Side-chain swaps in a nanobody against a DUF4367 domain-containing protein

The starting design is a 122-residue nanobody that sits against strands and adjoining loops of its target, a DUF4367 domain-containing protein, mainly through CDR2 and CDR3. All structures and outcomes here are model predictions, so experiments might show something different.

Target sequence: MGEKESYQRSFKITINLNGKDQTIQVSPEETTDGVEYFKCNLEGKNITQIRREEDGTWEQIWGELDNKTVEEIGEAITATL

Starting binder: DVQLVESGGGLVQPGGSLRLSCAASGFTFSTYTMGWFRQAPGKEREFIGAITARKDRTFYAVSVKGRFTISRDNSKNTLYLQMNSLRPEDTAVYYCAAAGFFSETGSDYVYWGQGTLVTVSS

Here is the predicted structure of the unmutated complex.
């Protein structure tokens, strides 16, 4: 119990983007009012920030990915956690 | 040249309201996450809240949630902070800032205003 419980470990997922498999670094984050979201980086660049809604769907809170890609990233995150 | 210019600060009594504005120029305002931070004398800078470019989603620090409302008007390149039910502990210099992505961490913000002073005192 002695570790920093608010620190969350980043991880990697693989997503097909534009016909090519890409490795995405995912960093779980939490807002000061307790809302969990995920910062997703491709090759060191933040490409999206997404969160899971209460109904299980995924919302992009920042970025320009289409909804289908956001859902694919969200599904991969769920499978990894 | 990028500029963020805050206005609307001043002296207000406890329980009062004040509306801050932040006029932006020199960058594509509508694509940036905009945030409000404040710094009281002798304290570290504190995240107040932010509004994302996508769907104008807002996030607030617990200390101000329910009392402060962030909004933006992309047609006027202006960010707003409506502060209600003000308390003496809200006394601070208030800064607007811009980031490329959502963050509650000041070091992620790339453009900053000069600040506007809000004093809450009887």
């Amino acid at each position: 119990m002695g570790e920093k419980e608010s620190y969350q470990r980043s991880f990697k997922i693989t997503i097909n983007l534009n016909g090519k498999d890409q490795t995405i670094q995912v960093s779980p984050e939490e807002t000061t009012d307790g809302v969990e979201y995920f910062k997703c980086n491709l090759e060191g660049k933040n490409i999206t920030q997404i969160r899971r809604e209460e109904d299980g769907t995924w919302e992009q809170i920042w970025g320009e990915l289409d909804n289908k890609t956001v859902e694919e990233i969200g599904e991969a995150i769920t499978a990894t956690l | 040249d990028v500029q963020l210019v805050e206005s609307g600060g001043g002296l207000v009594q406890p329980g009062g309201s004040l509306r801050l504005s932040c006029a932006a120029s020199g960058f594509t305002f509508s694509t940036y996450t905009m945030g409000w931070f404040r710094q009281a004398p002798g304290k570290e800078r504190e995240f107040i809240g932010a509004i994302t470019a996508r769907k104008d989603r807002t996030f607030y620090a617990v200390s101000v949630k329910g009392r402060f409302t962030i909004s933006r008007d992309n047609s006027k390149n202006t960010l707003y902070l409506q502060m209600n039910s003000l308390r003496p502990e809200d006394t601070a210099v208030y800064y607007c800032a811009a980031a490329g992505f959502f963050s509650e961490t000041g070091s992620d913000y790339v453009y900053w205003g000069q600040g506007t002073l809000v004093t809450v005192s009887s």

Numbering runs sequentially along each chain, without an antibody scheme. In CDR3, the backbones of Gly100 and Phe102 hydrogen-bond to target Trp62 and Gln49, respectively. Binder Phe101 lies against those same two residues, while Phe102 and Glu104 together cover target Thr31, Thr32 and Tyr37. In CDR2, Phe59 rests on target Thr31 and Ile61, Arg54 bonds to the backbone of target Gln60, and Arg57 sits near the like charge of target Arg51. Framework residues Val62 and Lys65 meet target Asp33, the lysine through a salt bridge.

1. G100L adds a side chain at binder Gly100, whose backbone bonds to target Trp62. Predicted affinity class for G100L: essentially unaltered. Leucine keeps the bond and adds no contact, while binder Phe101 loses target Gln49. The position seems to work through its backbone, and the starting design remains the running best.

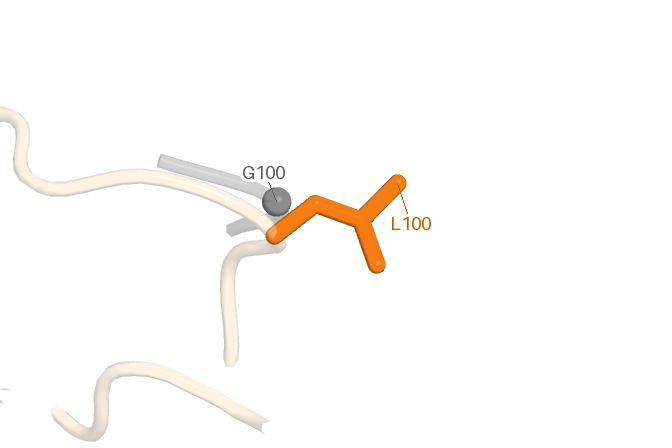
G100L, with no target residue near enough to draw; close-ups show old side chains gray, new ones orange and target residues blue. These views use one predicted model apiece and draw its polar contacts as dashes; the text follows the consensus of the predictions, so the two can differ.

2. T52I and G100R replace binder Thr52, which grazes target Ile61, and Gly100, the partner of target Trp62. Together they are expected to lower affinity for the target. The mutant cannot be placed with confidence, so contacts offer no explanation and neither swap can be singled out.

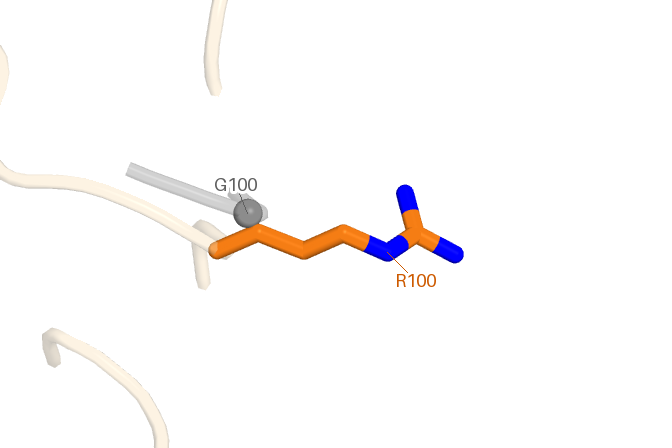
G100R, with no target residue close enough to show.

3. K55R and A99S change binder Lys55 in CDR2 and Ala99 in CDR3, neither in steady contact with the target. The mutant is annotated as strongly affinity-enhancing in the prediction and becomes the running best, carrying both swaps forward. Arg55 lies against target Gln60, and binder Thr52 now presses on target Ile61 and bonds to its backbone. Ser99 finds no lasting partner. Arginine's broad, flat guanidinium group may help seat CDR2, though this mutant alone cannot divide the credit.

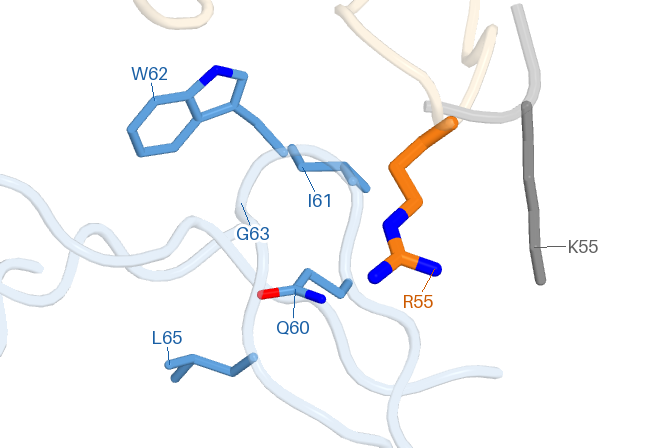
K55R beside target Gln60, Ile61, Trp62 and Gly63.

4. E104K reverses the charge of binder Glu104, which touches target Thr31 and Thr32 and hydrogen-bonds to the latter's backbone and side chain. Predicted affinity class for E104K: severely compromised. No reliable pose emerges. Lysine's amine cannot accept hydrogen bonds as a carboxylate does, which probably removes an anchor on this target loop.

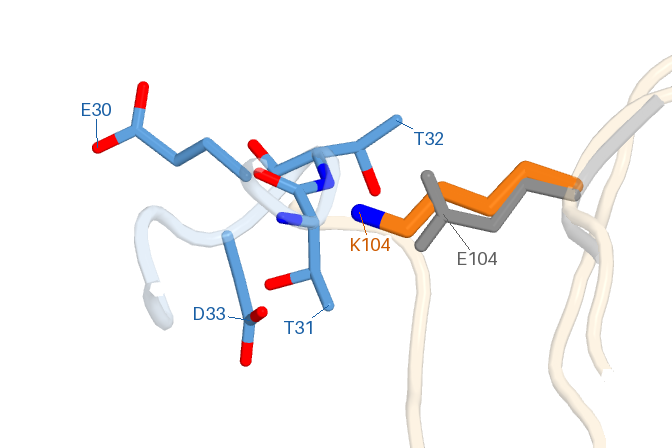
E104K laid onto the earlier design's pose, with target Glu30, Thr31, Thr32 and Asp33.

5. R55K returns binder Arg55, lying against target Gln60, to lysine while keeping Ser99. The swap is expected to lower affinity sharply. Lys55 holds no steady contact, and binder Thr52 loses its bond to target Ile61, although binder Arg54 settles against target Gln60. This isolates arginine as important to the earlier gain and suggests that positive charge alone is insufficient.

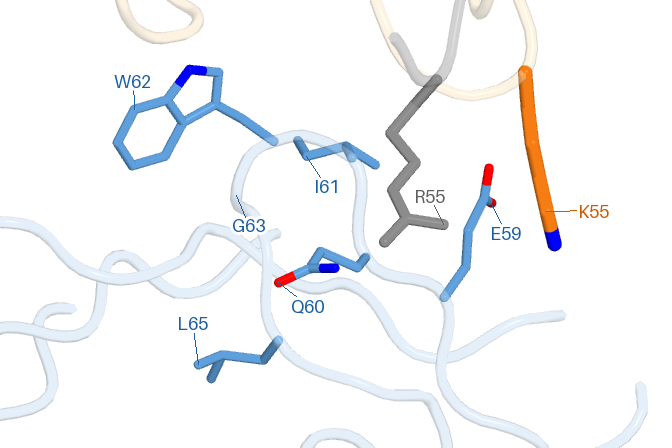
R55K near target Glu59 through Gly63.

6. T52P puts proline in place of binder Thr52, which contacts target Ile61 and bonds to its backbone. Mutant T52P is predicted to be affinity-enhancing and becomes the running best. Proline only brushes Ile61, but binder Arg55 gains a bond to the backbone of target Gly63, and binder Phe102 trades target Thr31 for Ile61. The ring probably holds CDR2 in a shape that suits Arg55, outweighing the lost threonine bond.

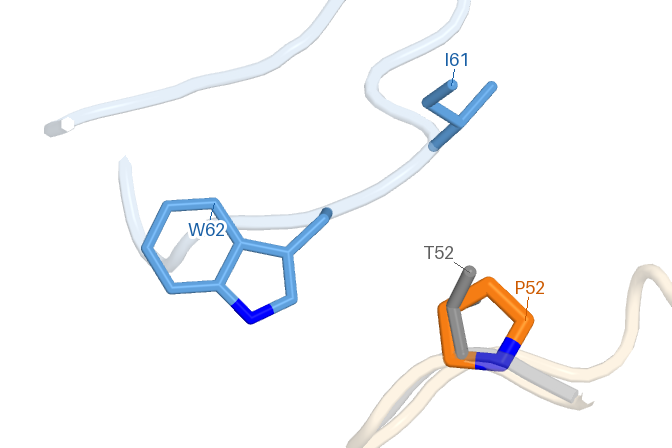
T52P next to target Ile61 and Trp62.

7. T31D places an acid at the binder's own Thr31, a CDR1 residue with no steady target contact. Computed affinity class for T31D: improved. Asp31 has no stable partner either, though binder Phe102 regains target Thr31. The contacts do not readily explain the gain, which may be indirect. This mutant is the new running best.

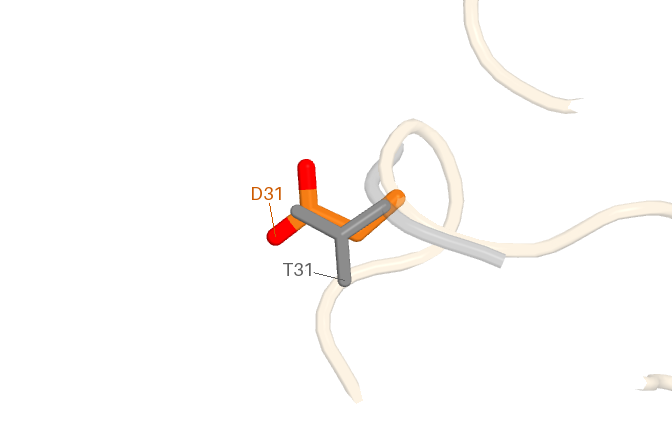
Binder swap T31D, with no target residue within drawing distance.

8. R54D reverses the charge of binder Arg54, which now forms a salt bridge with target Glu64. The swap is expected to lower affinity greatly. Asp54 makes no steady contact, and an extra bond from binder Glu104 to target Thr32 does not compensate. The likely cost is the lost bridge, perhaps with repulsion between the two acids.

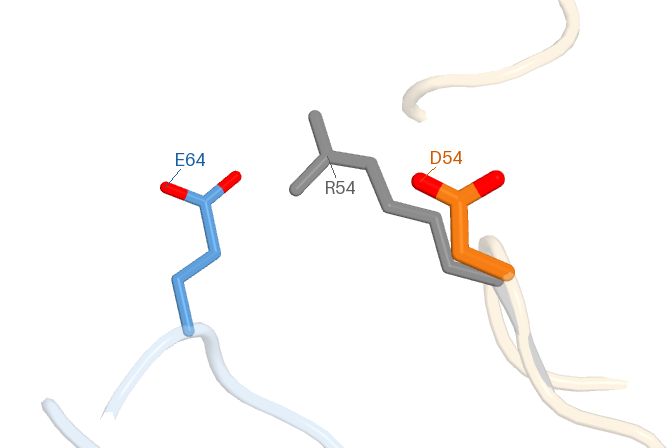
R54D with target Glu64.

9. G100I and E104H alter binder Gly100, bonded to target Trp62, and Glu104, which holds target Thr31 and Thr32. The mutant is modelled as strongly affinity-lowering. It has no dependable pose. Losing the carboxylate is a plausible cause given E104K, but a branched residue at position 100 may also strain CDR3.

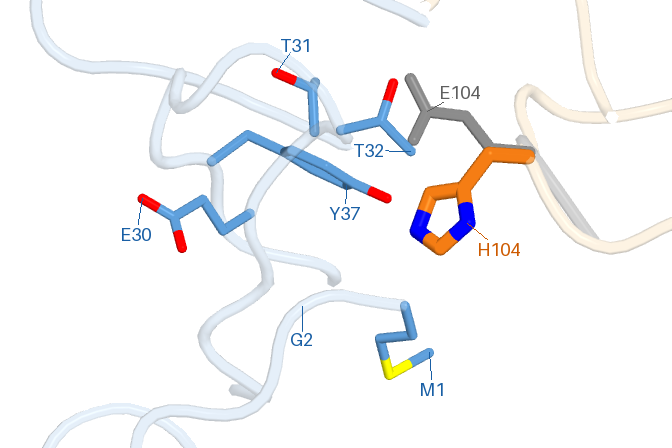
E104H overlaid on the earlier design's pose, near target Glu30, Thr31, Thr32 and Tyr37.

10. P52A removes the ring of binder Pro52, which only skims target Ile61. Predicted affinity class for P52A: severely compromised. Alanine touches Ile61 just as lightly, yet binder Arg55 loses both its contact with that residue and its bond to target Gly63. This supports the idea that proline acts by shaping the loop.

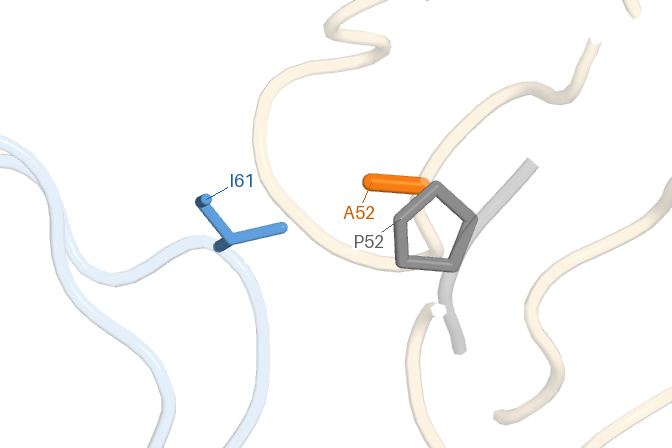
P52A beside target Ile61.

11. R55E replaces binder Arg55, which bonds to the backbones of target Gln60 and Gly63 and leans on target Ile61. The swap is expected to cut affinity steeply. Glu55 merely grazes target Gln60 and Ile61. Arginine probably donates hydrogen bonds to backbone carbonyls here, something a carboxylate cannot do.

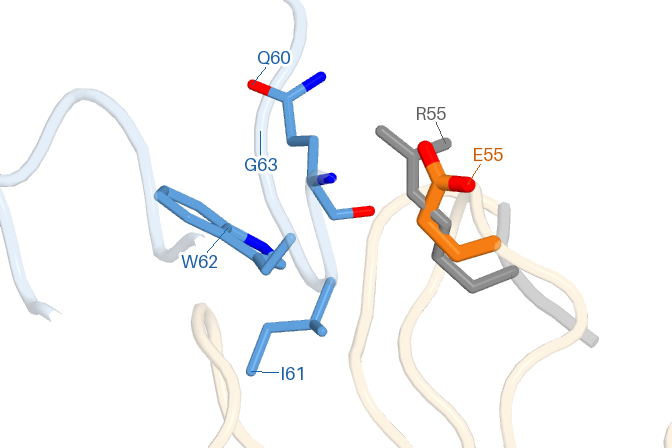
R55E with target Gln60, Ile61, Trp62 and Gly63.

12. F102Y adds a hydroxyl to binder Phe102, which nestles among target Thr31, Tyr37 and Ile61. Mutant F102Y is annotated as strongly affinity-lowering in the prediction. Tyrosine keeps target Tyr37, Ile61 and the backbone bond to Gln49, but loses Thr31. Binder Phe59 also leaves target Thr31, and binder Glu104 no longer rests against target Thr32. The site seems too snug for an added polar group.

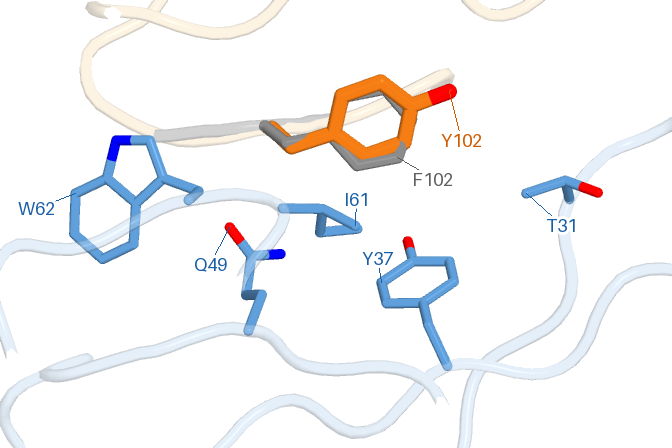
F102Y among target Thr31, Tyr37, Gln49 and Ile61.

13. R55M puts a long, uncharged side chain in place of binder Arg55, the partner of target Gln60, Ile61 and Gly63. Modelled affinity class for R55M: severely compromised. Methionine lies along target Glu59 and Ile61 but makes neither backbone bond. Nonpolar contact apparently cannot stand in for those bonds.

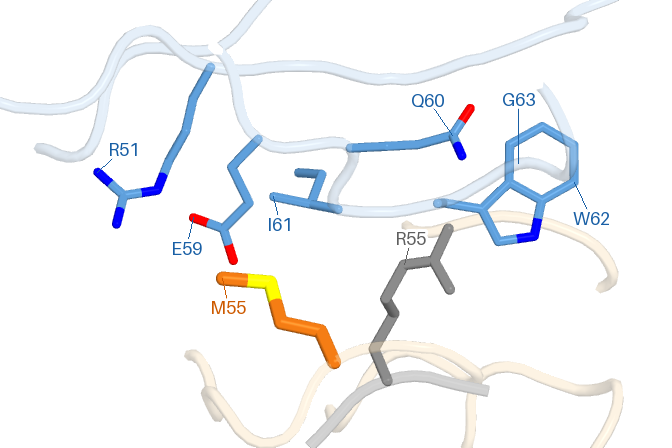
R55M near target Arg51 and Glu59 through Gly63.

14. R55G and F102I remove the binder side chain spanning target Gln60 to Gly63 and replace the ring lying on target Thr31, Tyr37 and Ile61. The pair is expected to lower affinity greatly. The binder's placement becomes uncertain. Both CDR2 and CDR3 probably lose an anchor, but their shares cannot be separated.

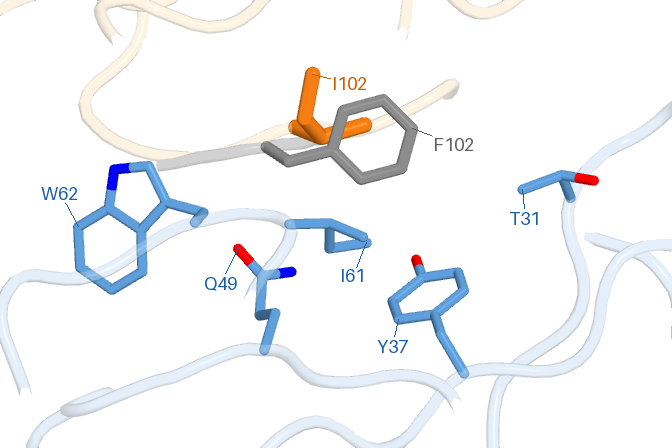
F102I laid onto the earlier design's pose, with target Thr31, Tyr37, Gln49 and Ile61.

15. F59M exchanges binder Phe59, which bridges target Thr31 and Ile61, for methionine. Mutant F59M is computed to be strongly affinity-lowering. Met59 keeps only Ile61, and binder Phe102 also loses target Thr31. A rigid, flat ring seems to cover this patch and support its neighbor better than a flexible chain does.

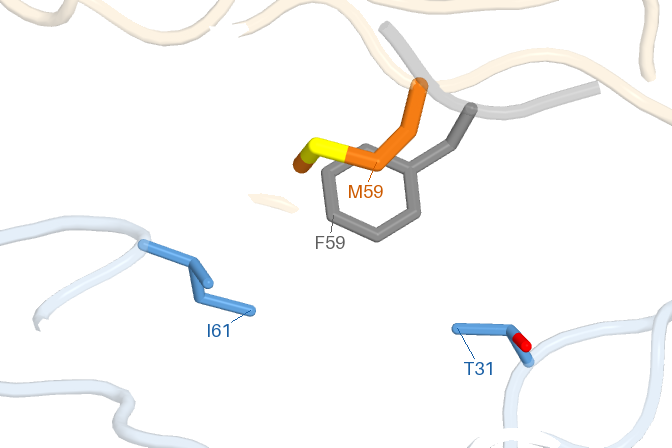
F59M with target Thr31 and Ile61.

16. E104T shortens binder Glu104, which contacts target Thr31 and Thr32 and bonds to the latter's backbone. Predicted affinity class for E104T: heavily compromised. Only the packing against target Thr32 survives. Threonine is polar, but it probably lacks the reach and charge to hold that backbone.

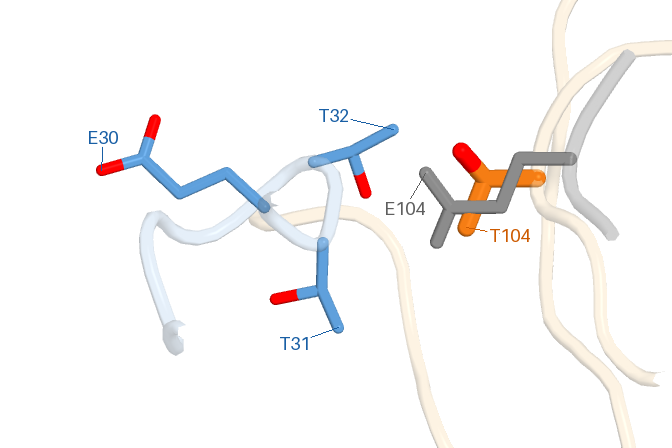
E104T beside target Glu30, Thr31 and Thr32.

17. R55Y sets an aromatic ring where binder Arg55 engages target Gln60, Ile61 and Gly63. The swap is expected to lower affinity for the target. Tyr55 keeps Ile61 and bonds to target Glu53, and binder Pro52 closes in on Ile61. However, both backbone bonds disappear, as does a salt bridge from binder Arg57 to target Glu59. The new contacts may explain why the loss is milder than with methionine or glutamate.

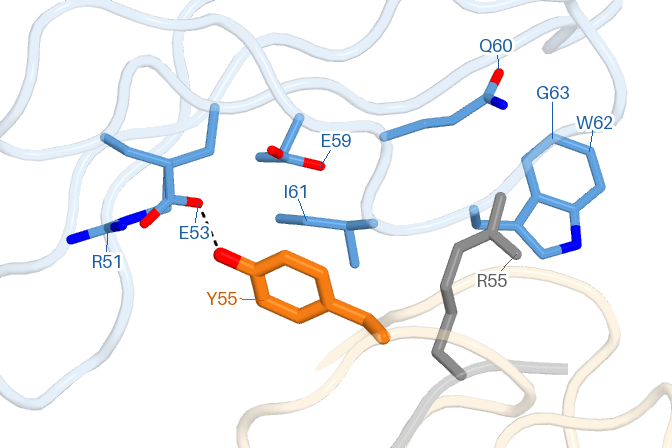
R55Y near target Arg51, Glu53 and Glu59 through Gly63.

18. P52T and R54I replace binder Pro52, lightly touching target Ile61, and Arg54, paired with target Glu64. The mutant is modelled as strongly affinity-lowering. Thr52 still only grazes Ile61, and Ile54 meets target Gly63 with no salt bridge. Binder Arg55 loses both backbone bonds and its hold on target Ile61. Altered loop shape and lost charge pairing may both contribute.

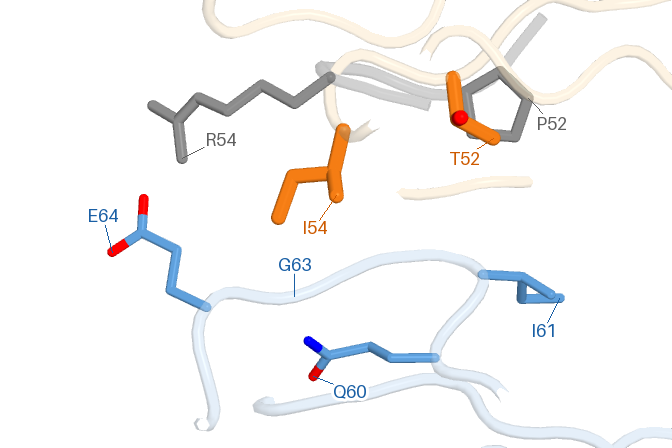
R54I and P52T with target Gln60, Ile61, Gly63 and Glu64.

19. R55M and F102W change binder Arg55, bonded to target Gln60 and Gly63, and enlarge binder Phe102 amid target Thr31, Tyr37 and Ile61. Predicted affinity class for the pair: severely compromised. No trustworthy pose results. R55M is already costly alone, so tryptophan's own effect remains unknown.

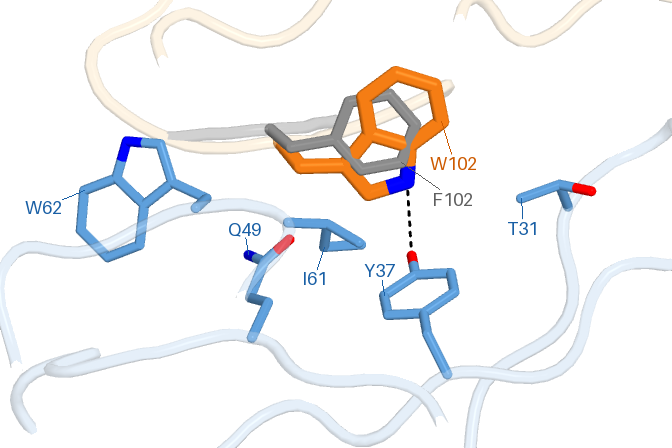
F102W overlaid on the earlier design's pose, among target Thr31, Tyr37, Gln49 and Ile61.

The overall best is mutant 7, which carries T31D, T52P, K55R and A99S. It is predicted to bind far better than the starting design, with moderate confidence in the modelled interface.

Final binder: DVQLVESGGGLVQPGGSLRLSCAASGFTFSDYTMGWFRQAPGKEREFIGAIPARRDRTFYAVSVKGRFTISRDNSKNTLYLQMNSLRPEDTAVYYCAASGFFSETGSDYVYWGQGTLVTVSS

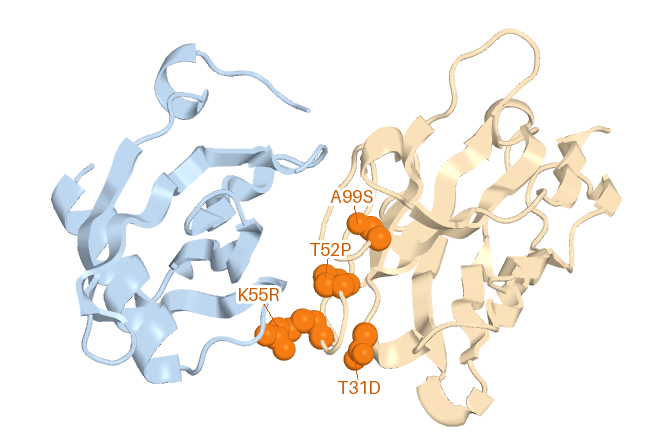
The whole final complex, with the target pale blue, the binder pale orange and side chains that differ from the start as orange spheres.

The predictions favor a binder that hydrogen-bonds to this target's exposed backbone and covers the patch around target Thr31 and Ile61 with aromatic rings. In CDR2, that means Arg55 reaching the backbones of target Gln60 and Gly63, apparently positioned by Pro52. Binder Arg54 and Arg57 pair with target Glu64 and Glu59. Phenylalanine suits binder positions 59 and 102, and position 104 favors glutamate's long acidic side chain for the backbone of target Thr32. Binder Asp31 helps for unclear reasons, and position 100 tolerates leucine without gain. Binder Phe101, Val62 and Lys65 complete the interface but, like Arg57, are untested.

The predictions disfavor replacing binder Arg55, even with lysine, as well as reversing the charge at 54 or 104, shortening Glu104 and giving up Pro52. Even mild-looking swaps such as F59M and F102Y carry a large predicted cost.